User: What chemical problem does this site on the winged helix-turn-helix transcriptional regulator from Neotabrizicola shimadae pose for a 73-residue minibinder?

Target sequence: METCEDPMPLDQIFMALGDPTRLAIVTRLLEGEATVAQLCAPFGLRQPTISRHLRVLEDAGLIVSGREATRRPRRLRPEAIAAISDWVEPFRKTWDGRFDLLEALADTDPESRKAGP

Starting binder: DDDDDDDDDDLDDPLRLIAAMRSNPDLRDVIKNTIENLAELVEELEKKGSPAAEDARLLHEAFVIIYEFIENS

This is the structural model for those sequences.
């Protein structure tokens, strides 16, 4: 193992996932690897458009190209989801406490229902 | 004088993400839009019974946690 797993560039990851098409591509890749051609069909998009989205996802470290010389399927990096989940785990404990607080406020404070911005 | 350390391990630090969002308001908007898009995606995948729904839910949770932390910090 010569390559350490680099920390995920989280700001790039969030930027990359901020496009609906790229989110849908990632969702498709959660179900399994796919070639550019296979990704084009669900979106009705041409290959250059899909390839541009894939380049953004790859630059963010969310996907990799397979090492097969012929098809070069794209796949989600399995460590990408795990790294994001691990990274937010400490905040999830804080969030769980805030969830309990929000529930308590809904029971005891009539103003807990916001009527607008 | 404190030095700014931009080590890779510090990018796992929520303070670094918060600092990036303070200097990049477009990133904040991206995260908010992504939360909305992920919520719809999770709903769709749950309707399908897709095993990907669990991973999509994890992504959705991560964006919500970060956004709420930034909004309240």

Reply: The binder has to cover greasy and aromatic side chains spread over several helices while accommodating the charged residues around them. Structures and outcomes here both come from computation, with no experimental measurement behind them. Each trial makes substitutions in the binder and is compared with the parent, the best design so far.

User: The first trial changes leucine 38 to glutamate, alanine 56 to arginine and phenylalanine 63 to tryptophan. Leu38 rests on target Leu23, Ala56 grazes target Leu30, and Phe63 meets target Phe14 and Leu17. What happens?

Reply: Predicted binding is weaker, so the parent stays. No reliable binding geometry emerges. Charge beside the target's leucines or crowding by the larger ring could be responsible.

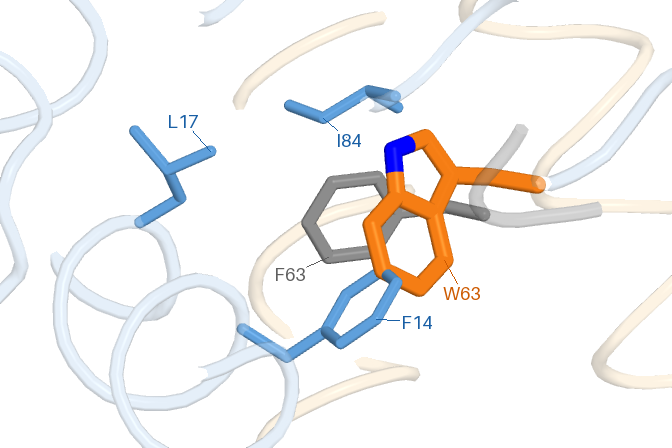
Phenylalanine 63 to tryptophan, overlaid on the parent's pose near target Phe14, Leu17 and Ile84, with the old side chain gray, the new orange and target residues blue. Only one of the repeated predictions is pictured each time, with dashes for its possible hydrogen bonds; the discussion ignores those that don't recur across predictions.

User: What about aspartate 9 to tyrosine, aspartate 13 to glutamate, asparagine 37 to tyrosine and isoleucine 66 to glutamate? Neither aspartate has a steady partner, Asn37 touches target Leu23, and Ile66 lies against target Trp87 and Val88.

Reply: The set is predicted to be harmful and is dropped. Its placement is uncertain, but burying a carboxylate at the nonpolar site of Ile66 is a plausible cost.

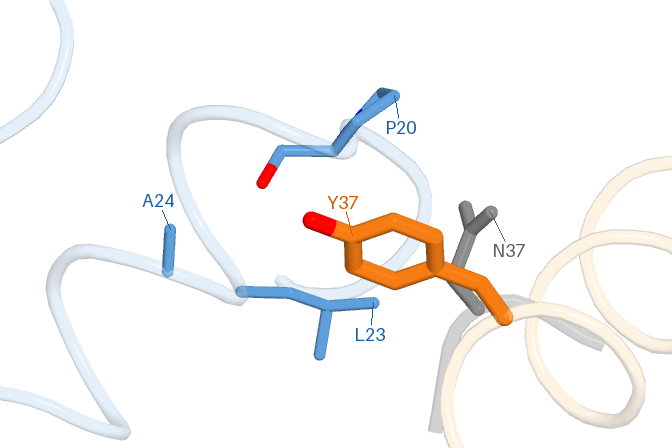
Asparagine 37 to tyrosine, overlaid on the parent's pose near target Pro20, Leu23 and Ala24.

User: And aspartate 8 to leucine, alanine 20 to lysine and valine 30 to tryptophan? Only Val30, in helix 2, has a steady contact, with target Met15.

Reply: The predicted effect is negative, and the parent stands. The model cannot place this variant dependably; tryptophan may be too large for the space valine fills.

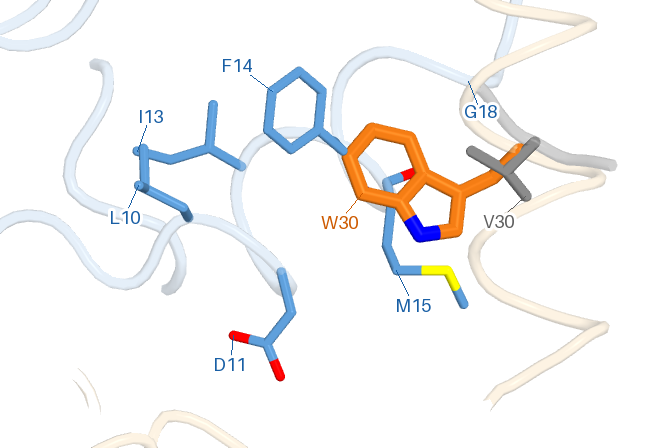
Valine 30 to tryptophan, overlaid on the parent's pose near target Leu10, Asp11, Phe14 and Met15.

User: Next come aspartate 8 to glutamine, leucine 17 to tyrosine and leucine 45 to asparagine. Asp8 is free, binder Leu17 touches target Asp11, Phe14 and Trp87, and Leu45 meets target Thr27.

Reply: Predicted binding is about the same, so none is kept. Tyr17 hydrogen-bonds to target Asp11 and the backbone of Leu10, while Asn45 only brushes target Glu31 and Val65's position, still isoleucine, loses target Trp95. Gains and losses may cancel.

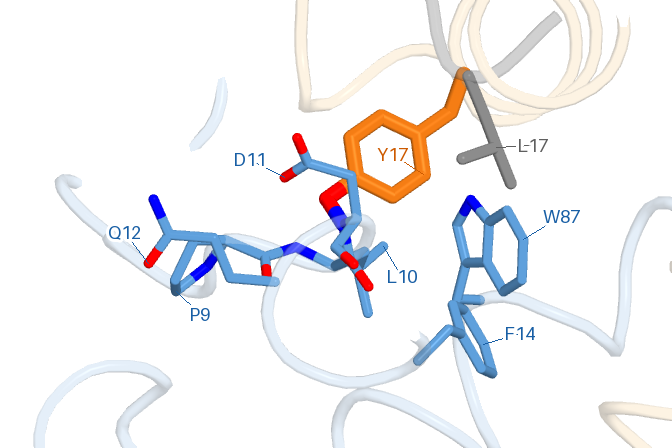
Leucine 17 to tyrosine near target Leu10, Asp11, Phe14 and Trp87.

User: How do asparagine 37 to arginine and phenylalanine 69 to methionine fare? The old residues contact target Leu23 and Phe91, respectively.

Reply: The pair is predicted to be harmless, without displacing the parent. Arg37 skims target Ala24, and Met69 reaches target Phe91 and Trp95, suggesting that position 69 does not require a ring.

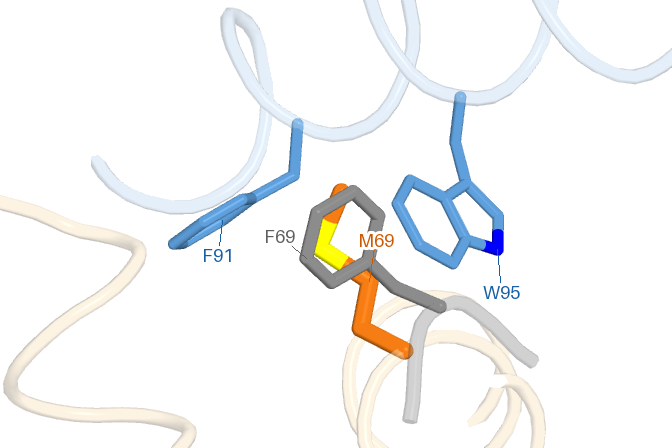
Phenylalanine 69 to methionine near target Phe91 and Trp95, with the old binder overlaid on the new pose.

User: What of alanine 20 to serine and aspartate 55 to asparagine? Ala20 has no regular partner, and Asp55, in helix 3, sits against target Leu30 and Ile81.

Reply: The predicted effect is neutral, and the parent remains. Ser20 finds no partner, and Asn55 retains only target Leu30. Removing the charge seems to offer little by itself.

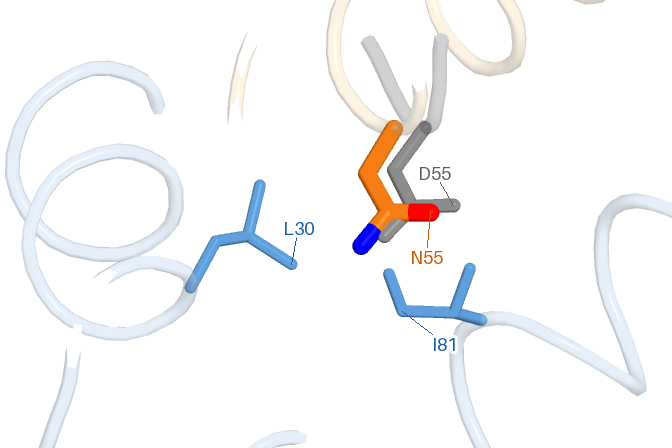
Aspartate 55 to asparagine beside target Leu30 and Ile81.

User: Consider leucine 27 to phenylalanine, leucine 59 to threonine and phenylalanine 69 to valine. Leu27 touches target Met15, Leu59 target Ile81 and Ile84, and Phe69 target Phe91.

Reply: These are predicted to diminish binding and are discarded. With no trustworthy arrangement to inspect, crowding at 27 and lost nonpolar packing at 59 are only candidate explanations.

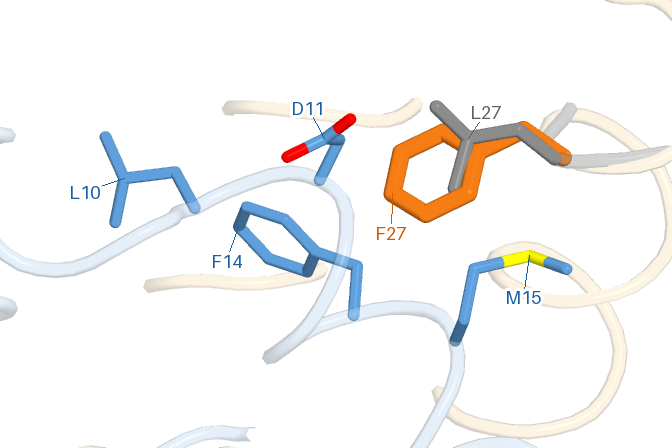
Leucine 27 to phenylalanine, overlaid on the parent's pose near target Leu10, Asp11, Phe14 and Met15.

User: What does leucine 11 to tyrosine do alone? Leu11, in helix 1, makes no lasting contact.

Reply: Predicted binding is essentially unchanged, so leucine stays. The ring only grazes target Leu10 and Asp11, probably too lightly to matter.

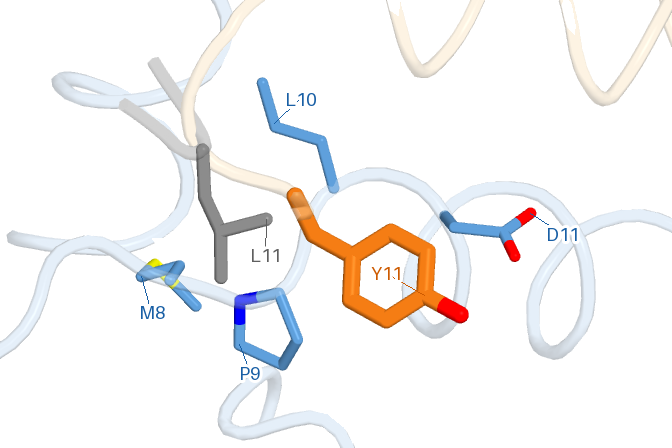
Leucine 11 to tyrosine near target Met8, Pro9, Leu10 and Asp11.

User: Now take proline 14 to phenylalanine, alanine 20 to arginine, asparagine 37 to arginine and isoleucine 65 to valine. Pro14 touches target Trp87 and Phe91, Ala20 nothing steadily, Asn37 target Leu23, and Ile65 target Val88, Phe91, Arg92 and Trp95.

Reply: Predicted binding is stronger, and this becomes the parent. The binder shifts: its Phe14 lies against target Trp87 and Phe91, and Arg20 forms a salt bridge with target Asp11. Val65 keeps only target Arg92, and Arg37 has no stable partner here. Aromatic packing and charge pairing are likely contributors, though neither is isolated.

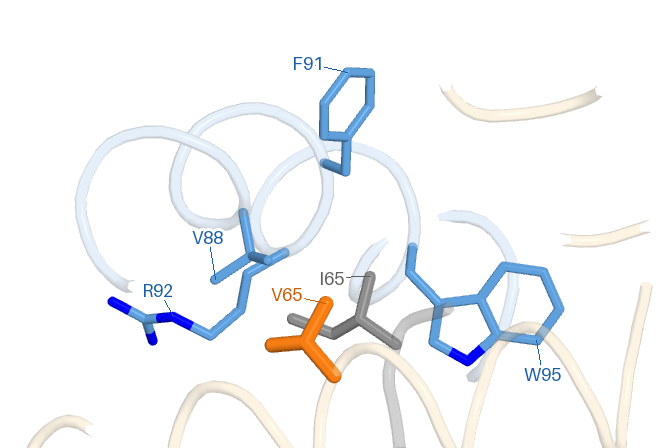
Isoleucine 65 to valine near target Val88, Phe91, Arg92 and Trp95.

User: What follows from aspartate 10 to arginine, leucine 27 to alanine and phenylalanine 69 to alanine? Asp10 brushes target Phe91, Leu27 meets target Met15, and Phe69 contacts target Phe91 and Trp95.

Reply: The combination is predicted to be helpful and carries forward. Arg10 lies on target Trp87 and Phe91, Ala27 still reaches target Met15, and Ala69 loses contact. Arginine's long chain and flat, charged tip suit aromatic faces, which may outweigh the lost ring.

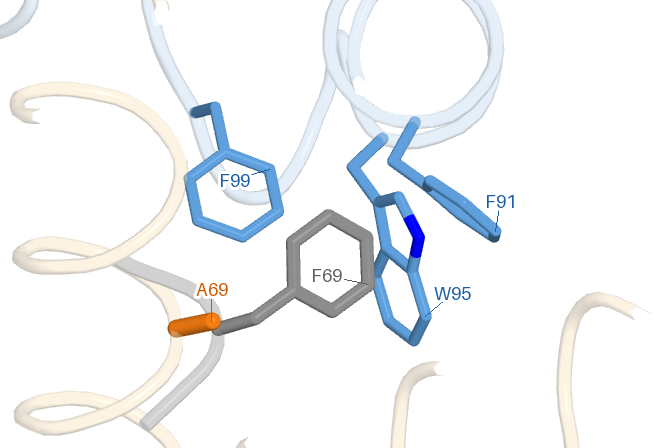
Phenylalanine 69 to alanine near target Phe91, Trp95 and Phe99.

User: And arginine 37 to asparagine, lysine 47 to alanine and aspartate 55 to alanine? In this parent Arg37 rests on target Pro20 and Leu23, Lys47 is free, and Asp55 meets target Leu30 and Ile81.

Reply: The predicted effect is negative, so all are left behind. Ala55 keeps both partners, but Asn37 hardly reaches its own. The shorter side chain at 37 may be part of the cost.

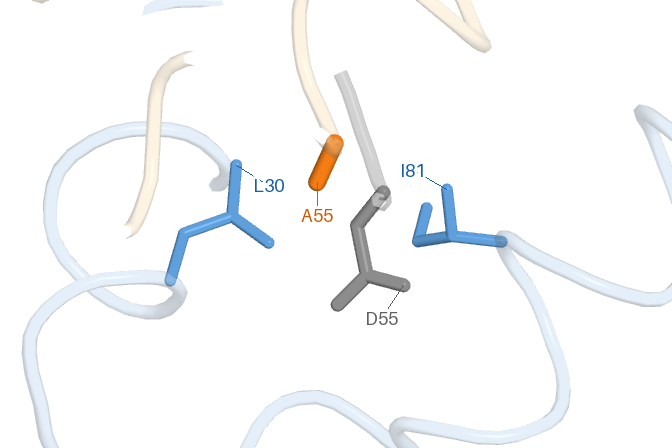
Aspartate 55 to alanine beside target Leu30 and Ile81.

User: How about arginine 10 to leucine, phenylalanine 14 to leucine, arginine 37 to asparagine and leucine 41 to methionine? The first two touch target Trp87 and Phe91, Arg37 target Pro20 and Leu23, and Leu41 target Thr27.

Reply: Predicted binding is weaker, and the parent holds. Binder Leu10 trades target Trp87 for Pro90, Leu14 keeps both rings, Asn37 makes only glancing contact, and Met41 adds target Leu23 and Ala24. Helix 3 loses target Val88 and Arg92. Leucines may cover the aromatic patch less well.

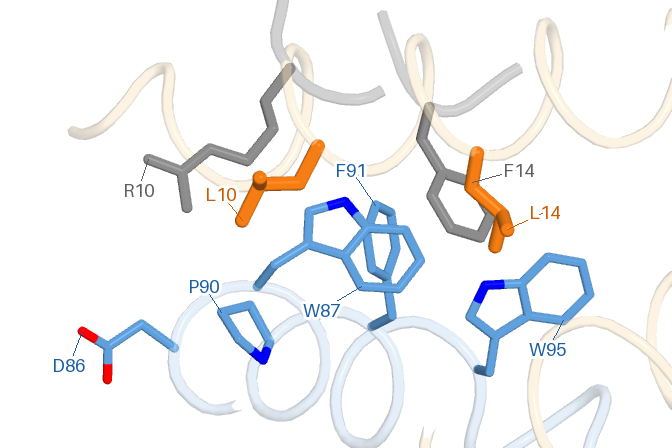
Phenylalanine 14 to leucine and arginine 10 to leucine near target Trp87, Pro90 and Phe91.

User: Then phenylalanine 14 to asparagine, leucine 17 to phenylalanine and arginine 37 to leucine? The old residues contact, in order, target Trp87 and Phe91, Leu10 and Asp11, and Pro20 and Leu23.

Reply: Predicted binding is much weaker, and the set is dropped. The binder moves, with Asn14 hydrogen-bonding to target Trp87, Phe17 meeting target Asp11, Phe14 and Trp87, and Leu37 keeping both partners. A hydrogen bond may be poor compensation for the ring lost at 14.

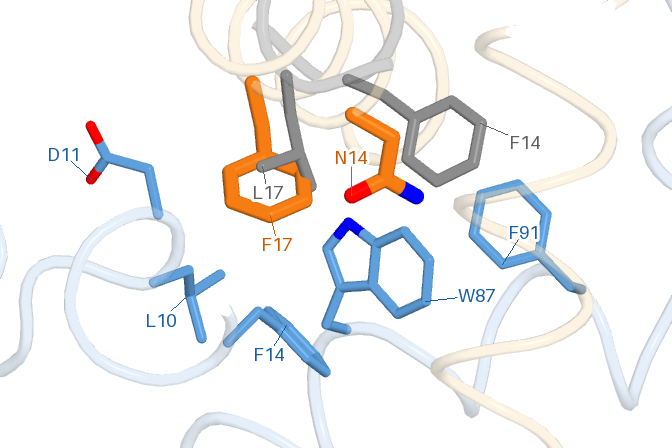
Leucine 17 to phenylalanine and phenylalanine 14 to asparagine near target Asp11, Phe14, Trp87 and Phe91.

User: What about aspartate 55 to tyrosine alone, at the position against target Leu30 and Ile81?

Reply: It is predicted to boost binding and joins the parent. Tyr55 keeps both contacts and adds target Pro78. Since asparagine and alanine bring no gain in their trials, the benefit probably comes from a broad ring covering this nonpolar patch.

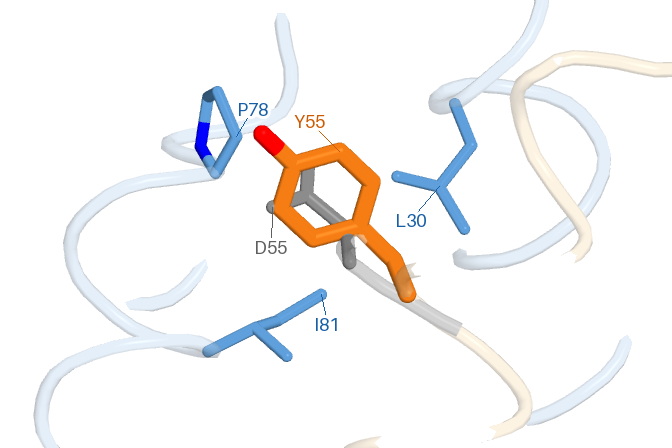
Aspartate 55 to tyrosine among target Leu30, Pro78 and Ile81.

User: Next are leucine 11 to phenylalanine, leucine 38 to aspartate, leucine 41 to histidine and valine 65 to histidine. Leu11 now touches target Phe91, Leu38 target Leu23, Leu41 target Thr27, and Val65 target Val88 and Arg92.

Reply: The predicted effect is strongly negative, so the parent is retained. No credible complex is modelled. Three nonpolar contacts turn polar together, and an acid at 38 again accompanies a loss, hinting that target Leu23 prefers a greasy neighbor.

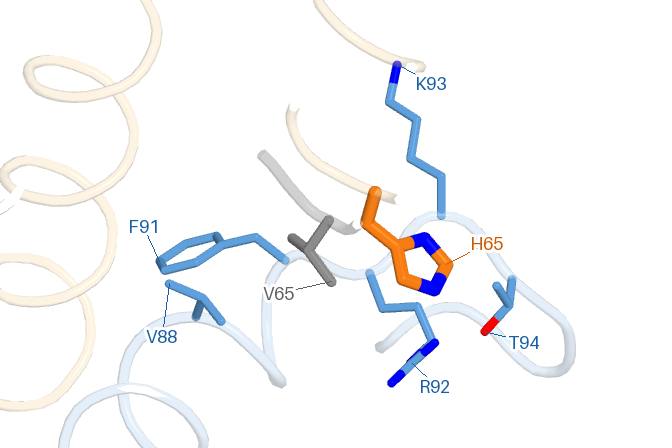
Valine 65 to histidine, overlaid on the parent's pose near target Val88, Phe91 and Arg92.

User: How do aspartate 6 to leucine and leucine 17 to methionine do? Asp6 is in a loop with no steady partner, and binder Leu17 touches target Leu10, Asp11 and Trp87.

Reply: The predicted effect is positive, and both carry forward. Leu6 settles on target Pro90 and Phe91, Met17 keeps target Leu10 and Asp11, and Val65 swaps target Val88 for Phe91. The loop's added nonpolar contact is a plausible source of the gain.

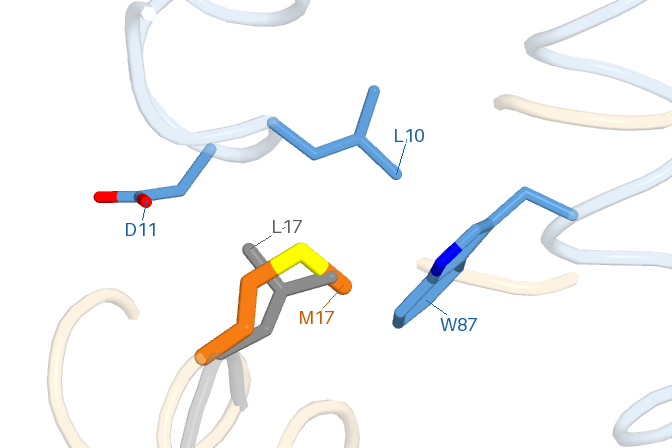
Leucine 17 to methionine near target Leu10, Asp11 and Trp87.

User: And arginine 10 to tryptophan, aspartate 13 to glutamate and glutamate 61 to aspartate? Arg10 hydrogen-bonds to the backbone of target Trp87, Asp13 grazes that residue, and Glu61 has no steady contact in this parent.

Reply: Together they are predicted to be harmful, and none is adopted. Trp10 keeps the hydrogen bond and contacts target Trp87, Pro90 and Phe91, Glu13 rests on target Trp87, and Asp61 skims target Arg92. Binder Leu11 loses target Phe91, but the contacts do not clearly explain the result.

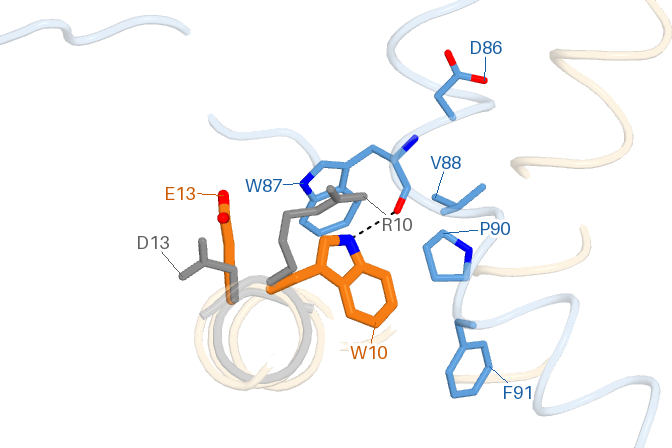
Arginine 10 to tryptophan and aspartate 13 to glutamate near target Trp87, Pro90 and Phe91.

User: What of leucine 11 to tyrosine, leucine 41 to isoleucine and glutamate 61 to serine? Leu11 touches target Phe91, Leu41 meets target Thr27, and Glu61 is unpaired.

Reply: Predicted binding is stronger, making this the new parent. Tyr11 stays on target Phe91, Ile41 adds target Leu23, and Ser61 hydrogen-bonds to target Glu89 and Arg92. A small hydroxyl may suit these opposite charges better than an acid does, though the credit cannot be divided.

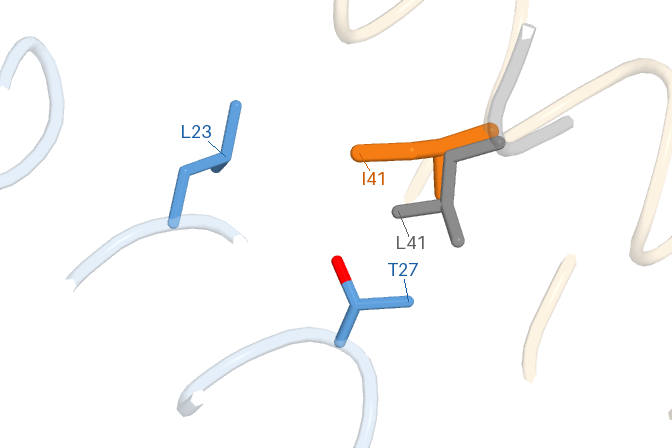
Leucine 41 to isoleucine beside target Leu23 and Thr27.

User: Which design is best overall?

Reply: That last one, with predicted binding far stronger than the start's and a confidently modelled interface.

Final binder: DDDDDLDDDRYDDFLRMIARMRSNPDARDVIKNTIERLAEIVEELEKKGSPAAEYARLLHSAFVVIYEAIENS

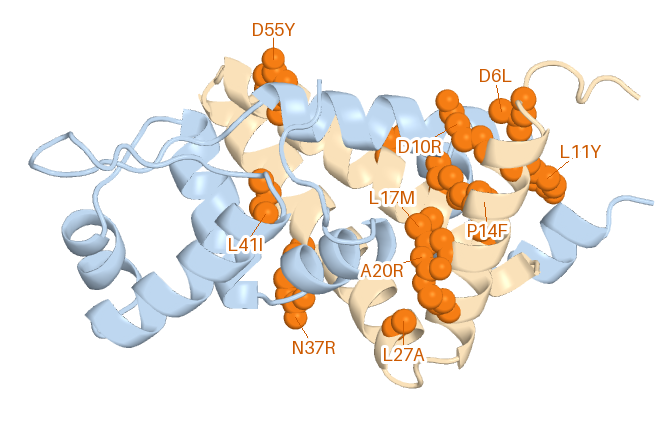
The whole final complex, with the target pale blue, the binder pale orange and side chains that differ from the start as orange spheres.

User: What does this target want from a binder?

Reply: The predictions favor broad coverage of its nonpolar patches. Tyrosine at binder position 55, across target Leu30, Pro78 and Ile81, is the only gain traced to a single substitution. Around target Trp87 and Phe91, they favor binder Leu6, Arg10, Tyr11 and Phe14. Nonpolar binder residues carry the middle: Ala27 and Val30 on target Met15, Leu38 and Ile41 on target Leu23, Leu59 on target Ile81, and Phe63 and Ile66 on target Phe14.

At the edges, the favored design pairs Arg20 with target Asp11, Lys48 with target Glu31, and Ser61 with target Glu89 and Arg92, while Arg37 lies along target Pro20 and Leu23. The predictions argue against acids at binder positions 38 and 66, bulky rings at 27 and 30, and giving up the ring at 14, although each warning rests on substitutions made in combination.